Substitutions in a minibinder against a Rhodoblastus DUF5076 protein

The target is a DUF5076 domain-containing protein from Rhodoblastus.

Target sequence: MSHEKIELSVPPDVEEHGGAEILRLFICNGALTLSMQRAFEQPDMWGRLLAELAMQVAQVYAQETEMSAGEALAELRVALEAGLDRVSFEPPPIN

Starting binder sequence: STYTITIRLRPMDPEDFEESVEEAARVADRLFADDPELAERVKRRVEESLRENGFVAEPTITKN

Structure prediction before any mutation:
């Protein structure tokens, strides 16, 4: 039974210039476990970050599989939007 | 503030699966209305993925 923590390396630019870690993600014990901080004042900046990450994920699939980047992104967009459509937030109490 | 979030992934029951497939199909048809061949391919691949690896996310959030 392994308790080994497998971490990705710190990007070289961060080693050279410094930087802030804003998100860490692990698959742990059958769950997705993450640590995060509110790196931006406005949530629209998170939206722009997430879009860039989605595009980079699609590129990885294009490099490593028979999918084109366009096909990979199409699947990703459908899953992302369907997931967002199903989200429901309990509204905060109103005083 | 720093947050620790754990998202448990439980397998879909049949109702979760049907609802998820239906929602994905609506999104694919909407996003790719001008390319129905792409829409159909994406719907097929997403249904297969949901059948084999589908999950329901259950988050727990702790503010540190």
């Amino acid at each position: 039974m392994s308790h080994e923590k497998i971490e990705l390396s710190v990007p070289p630019d961060v080693e050279e210039h410094g930087g802030a870690e804003i998100l860490r993600l692990f698959i742990c014990n059958g769950a997705l476990t993450l640590s995060m901080q509110r790196a931006f004042e406005q949530p629209d900046m998170w939206g722009r970050l997430l879009a860039e990450l989605a595009m980079q994920v699609a590129q990885v699939y294009a490099q490593e599989t028979e999918m084109s980047a366009g096909e990979a992104l199409a699947e990703l967009r459908v899953a992302l939007e369907a997931g967002l459509d199903r989200v429901s937030f309990e509204p905060p109490p109103i005083n | 503030s720093t947050y620790t979030i754990t998202i448990r992934l439980r397998p879909m029951d049949p109702e979760d699966f049907e609802e998820s497939v239906e929602e994905a199909a609506r999104v694919a048809d909407r996003l790719f209305a001008d390319d129905p061949e792409l829409a159909e391919r994406v719907k097929r691949r997403v249904e297969e993925s949901l059948r084999e690896n589908g999950f329901v996310a259950e988050p727990t959030i702790t503010k540190n």

All structures and binding effects described here are computed, not measured.

The first variant has valine in place of Thr6, a residue on the binder's first strand that only grazes target Ala31, Leu32 and Thr33. The substitution is predicted to boost binding, and the variant becomes the running best. Valine makes the same faint contacts, so they do not explain the gain.

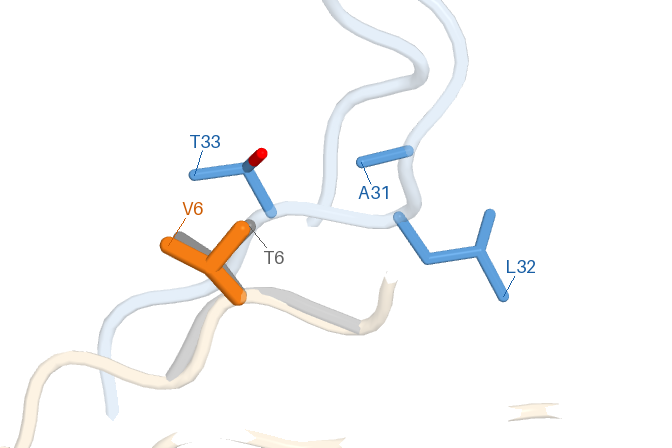
Valine (orange) in place of Thr6 (gray), with target Ala31, Leu32 and Thr33 (blue). These views use one predicted model apiece and draw its polar contacts as dashes; only those that persist from model to model count as bonds in the text.

On the binder's second helix, isoleucine goes in place of Val46, which just reaches target Glu75 and Val78. This is predicted to boost binding and is carried forward. Ile46 rests against both residues, so its extra carbon probably fills a gap beside the target helix.

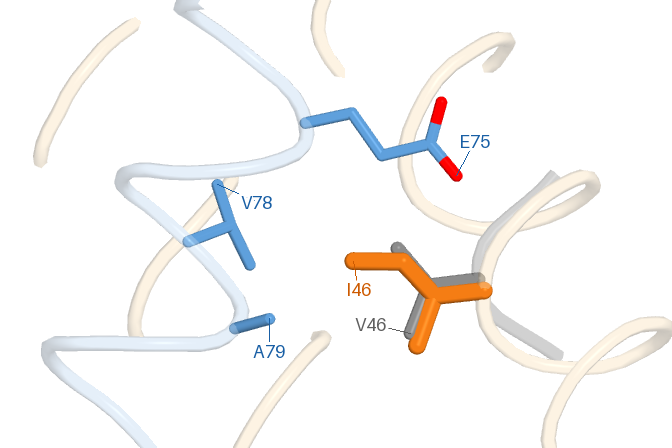
Isoleucine in place of Val46, with target Glu75, Val78 and Ala79.

The next variant has tyrosine in place of Arg8, a strand residue lying against target Ala31, and glycine in place of Leu31, a first-helix residue covering target Arg77, Val78 and Glu81. The pair is predicted to diminish binding greatly and is dropped. Tyr8 still meets target Ala31, but the glycine has no lasting contact. Lost packing and a more flexible helix are likely causes, though neither substitution is tested alone.

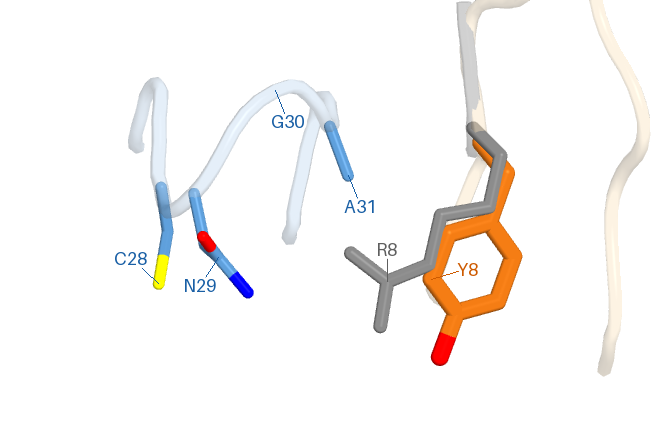
Tyrosine in place of Arg8, with target Cys28, Asn29, Gly30 and Ala31.

Serine in place of Ala24, which skims target Val78 and Ala82 from the first helix, comes with glutamate in place of Ile46, which contacts target Glu75 and Val78. Predicted binding diminishes, so the running best stands. Ser24 sits much as alanine did, while Glu46 loses both contacts and only brushes target Ala79. A negative charge may be poorly suited to this partly nonpolar, partly acidic spot, although the serine could also contribute.

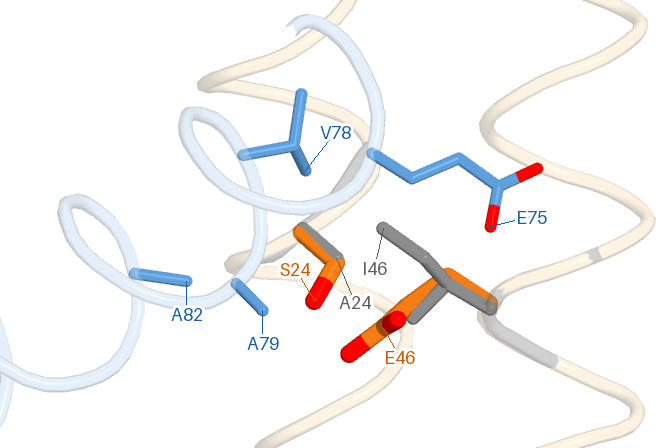
Glutamate in place of Ile46 and serine in place of Ala24, with target Glu75, Val78, Ala79 and Ala82.

Valine goes in place of Ile5, and methionine in place of Ala57. Binder Ile5 makes a backbone hydrogen bond with target Leu34 and lies against Leu34 and Met36, while Ala57, on the binder's second strand, has no consistent target contact. Together the substitutions are predicted to boost binding, and both are kept. Val5 gives up only the Met36 contact, and Met57 lightly touches target Leu32. Binder Leu9 now meets that leucine too, and binder Arg30 regains a salt bridge to target Asp85. The strands may settle better around the target's leucines, but neither substitution can be credited alone.

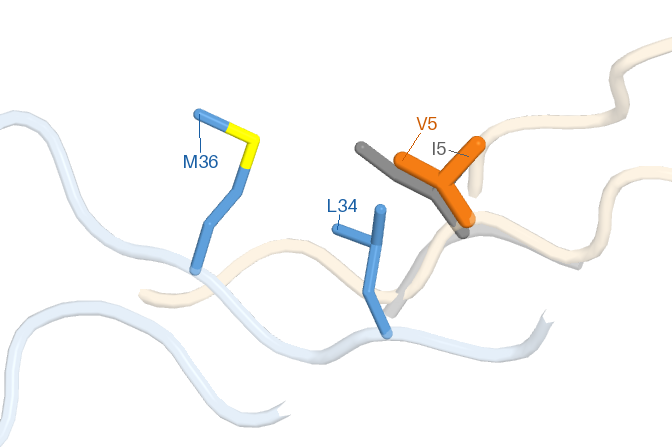
Valine in place of Ile5, with target Leu34 and Met36.

Leucine is tried in place of Val6, which has only glancing contact with target Ala31, Leu32 and Thr33. Predicted binding is essentially unchanged, and valine stays. Leucine touches those residues just as lightly, suggesting that extra bulk has little to fill here.

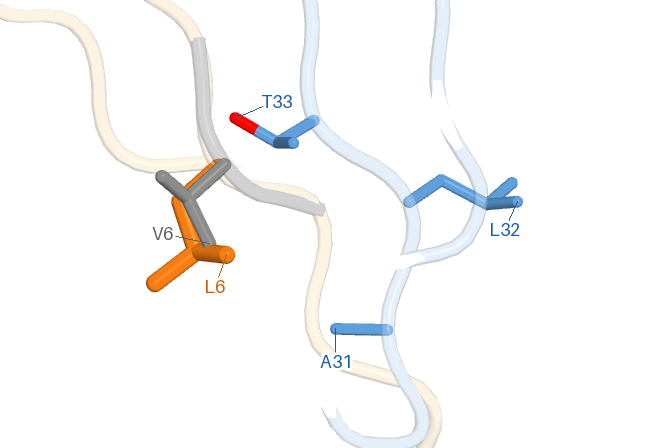
Leucine in place of Val6, with target Ala31, Leu32 and Thr33.

One position along, methionine goes in place of Ile7, which meets target Leu32 through both packing and a backbone hydrogen bond. The variant is predicted to bind about as well as the running best and is not adopted. Met7 keeps both interactions and also reaches target Leu34. The cost of ordering a flexible side chain may offset the added contact.

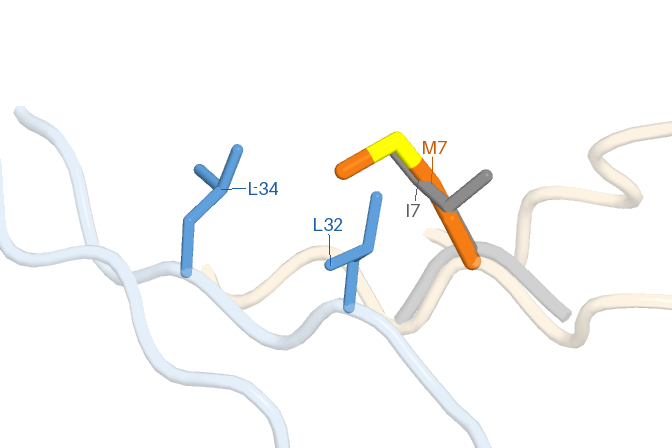
Methionine in place of Ile7, with target Leu32 and Leu34.

On the second helix, tyrosines go in place of Arg41, which forms a salt bridge with target Glu71, and Val42, which nestles against target Ala74, Glu75 and Val78. This variant is predicted to diminish binding sharply and is set aside. Tyr41 trades the salt bridge for a hydrogen bond and packing with Glu71. Tyr42 bonds to that glutamate's backbone but leaves Val78, and binder Phe32, Leu38 and Arg45 also lose packing. The rings plausibly crowd the helices, though their separate effects are unknown.

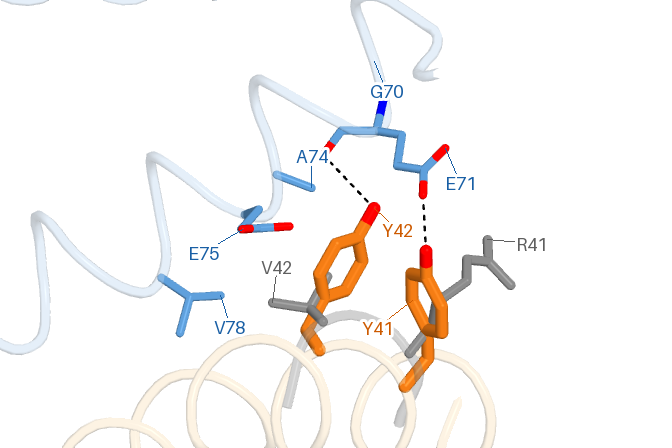
Tyrosines in place of Val42 and Arg41, with target Gly70, Glu71, Ala74, Glu75 and Val78.

Alanine goes in place of Val27, a first-helix residue resting on target Val78, Glu81 and Ala82. The substitution is predicted to diminish binding, so valine remains. Ala27 keeps Glu81 and Ala82 but no longer reaches Val78, and the salt bridge from binder Arg41 to target Glu71 disappears. Alanine is probably too small to fill this space.

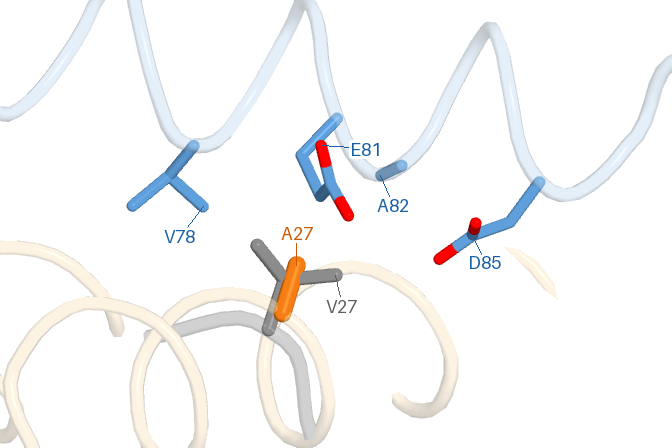
Alanine in place of Val27, with target Val78, Glu81, Ala82 and Asp85.

Another variant has glutamine in place of Val42, the residue set against target Ala74, Glu75 and Val78. Predicted binding is greatly diminished, and the running best is retained. Gln42 hydrogen-bonds to the backbone of Glu75 but loses Val78, while binder Leu9, Ala28 and Leu38 also lose packing. The site appears to need a compact nonpolar side chain, for which a new hydrogen bond is a poor exchange.

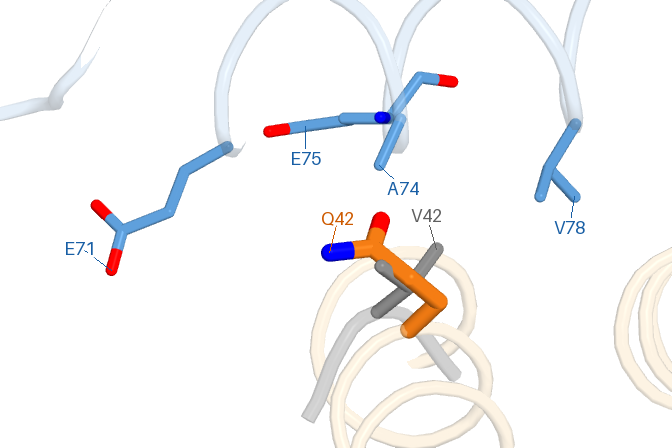
Glutamine in place of Val42, with target Glu71, Ala74, Glu75 and Val78.

Histidine in place of Arg8, which by now only grazes target Ala31, is paired with tyrosine in place of Phe32, a loop residue lying on target Ala74 and Val78. The combination is predicted to boost binding and becomes the running best. Both new residues keep the old contacts, and binder Leu31 loses its contact with target Val78. These contacts neither explain the gain nor show which substitution supplies it.

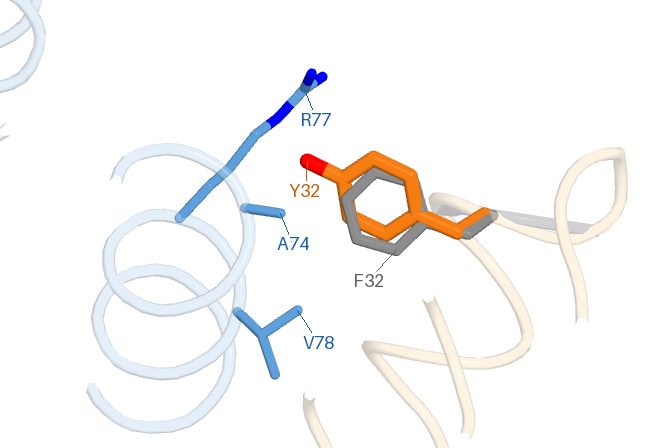
Tyrosine in place of Phe32, with target Ala74, Arg77 and Val78.

Threonine returns in place of Val6, at the fringe of target Ala31, Leu32 and Thr33, alongside glutamine in place of Val27, which contacts target Val78, Glu81 and Ala82. Predicted binding holds about level, and neither is kept. Thr6 makes the same faint contacts. Gln27 retains Glu81 and Ala82 but loses Val78, which binder Leu31 picks up again, perhaps in compensation.

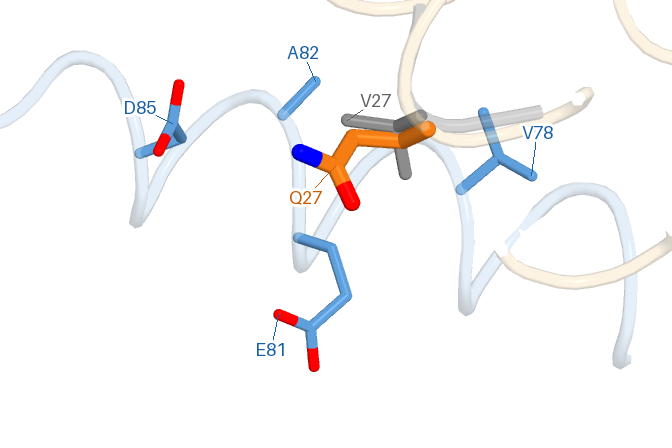
Glutamine in place of Val27, with target Val78, Glu81, Ala82 and Asp85.

The same glutamine in place of Val27 is next combined with arginine in place of Glu23. This first-helix glutamate lies against target Ala82, Asp85 and Arg86, with its negative charge near that of Asp85. No appreciable change in binding is predicted, and the running best stands. Gln27 sits as before, and Arg23 rests only on Arg86. The like-charge pairing is gone, but target Asp85 merely swaps its salt bridge from binder Arg30 to Arg26, so gains and losses may cancel.

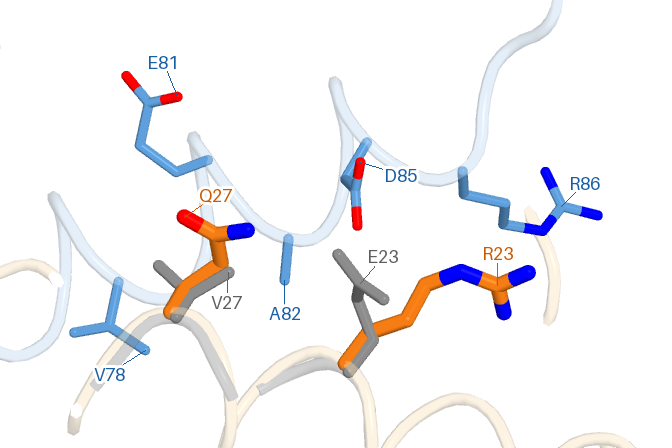
Glutamine in place of Val27 and arginine in place of Glu23, with target Val78, Glu81, Ala82, Asp85 and Arg86.

Arginine in place of Glu23, beside target Ala82, Asp85 and Arg86, is also tried with valine in place of Ala24, which skims target Val78 and Ala82. The predicted effect on binding is neutral, so neither is adopted. Here Arg23 keeps the glutamate's packing partners, and Val24 remains at the edge of contact. Repulsion between binder Glu23 and target Asp85 seems to cost little.

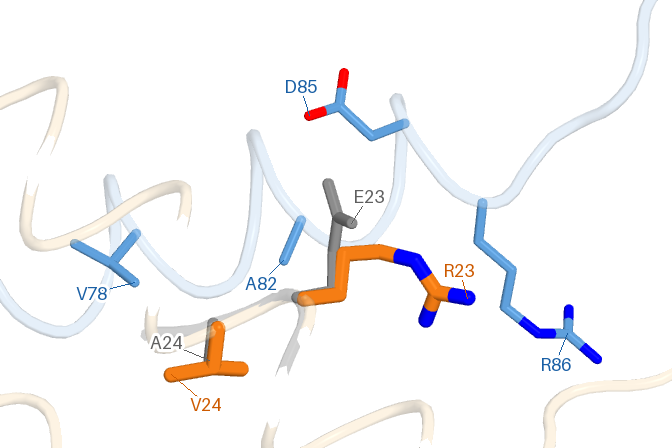
Arginine in place of Glu23 and valine in place of Ala24, with target Val78, Ala82, Asp85 and Arg86.

Lysine goes in place of Tyr3, whose backbone pairs with target Met36, and leucine in place of Glu23, which lies on target Ala82, Asp85 and Arg86. The two are predicted to diminish binding and are discarded. Lys3 preserves the backbone hydrogen bond, and Leu23 preserves the packing without the like charge. The contacts leave the loss unexplained, and either substitution could be responsible.

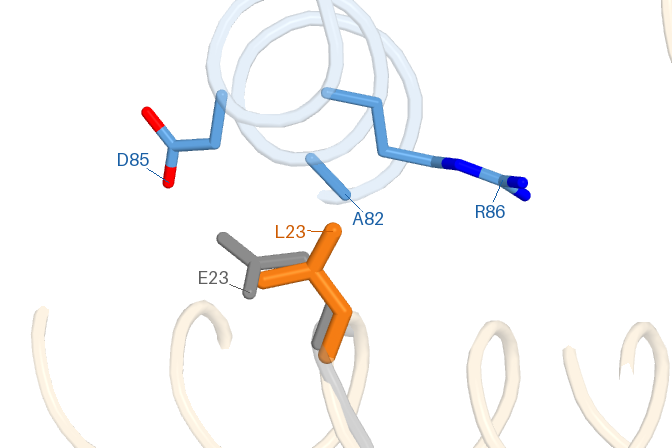
Leucine in place of Glu23, with target Ala82, Asp85 and Arg86.

Glutamine is then tested alone in place of Val27, which touches target Val78, Glu81 and Ala82. Binding is predicted to stay much the same, and valine is retained. Again Gln27 keeps Glu81 and Ala82 while binder Leu31 takes up Val78. Compared with alanine, this suggests that adequate size matters more here than a purely nonpolar side chain. It also implies that restoring binder Thr6 costs little in this background, despite the early gain with valine.

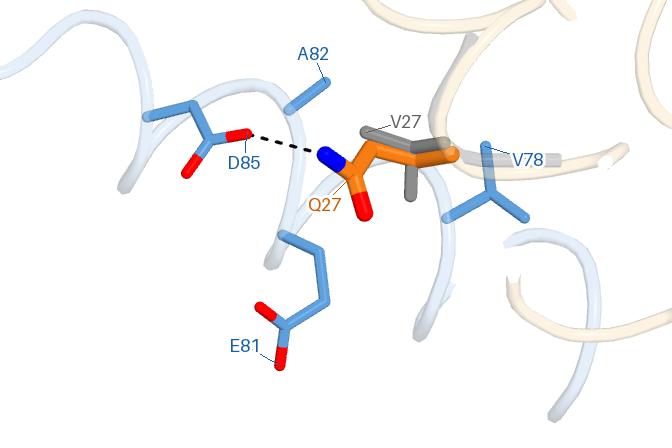
Glutamine in place of Val27, with target Val78, Glu81, Ala82 and Asp85.

The best design overall carries Val5, Val6, His8, Tyr32, Ile46 and Met57. Together these substitutions are predicted to boost binding greatly over the starting design, and the interface is modelled with confidence.

Final binder sequence: STYTVVIHLRPMDPEDFEESVEEAARVADRLYADDPELAERVKRRIEESLRENGFVMEPTITKN

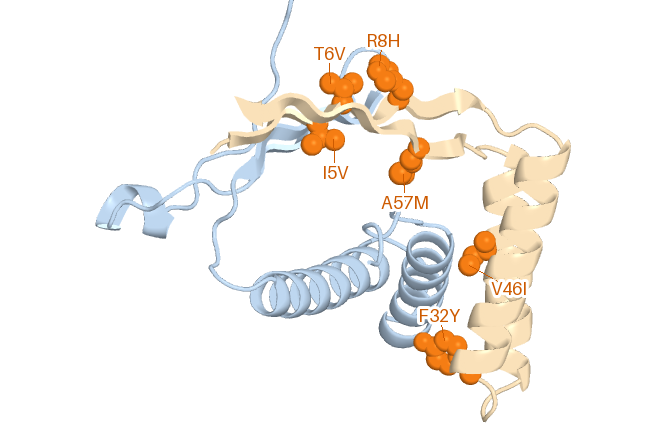
The final complex, with the target pale blue, the binder pale orange and the side chains that differ from the start as orange spheres.

The predictions favor a binder that pairs with the target's strand and covers its helix around Val78. Binder positions 3, 5 and 7 make backbone hydrogen bonds to target Met36, Leu34 and Leu32, with nonpolar side chains at 5, 7 and 9 against the two leucines. Facing the helix, the favored binder residues are a compact valine at 42, isoleucine at 46, leucine at 31, an aromatic ring at 32 and something larger than alanine at 27. Binder Arg30 forms salt bridges with target Glu81 and Asp85, while binder Arg41 and Arg45 pair with target Glu71 and Glu75, respectively.

The predictions weigh most clearly against a larger, polar side chain at binder position 42, even one that adds a hydrogen bond, and against alanine at 27. Glycine at 31, glutamate at 46, tyrosine at 41 and lysine at 3 with leucine at 23 also look best avoided, though that evidence comes only from paired substitutions.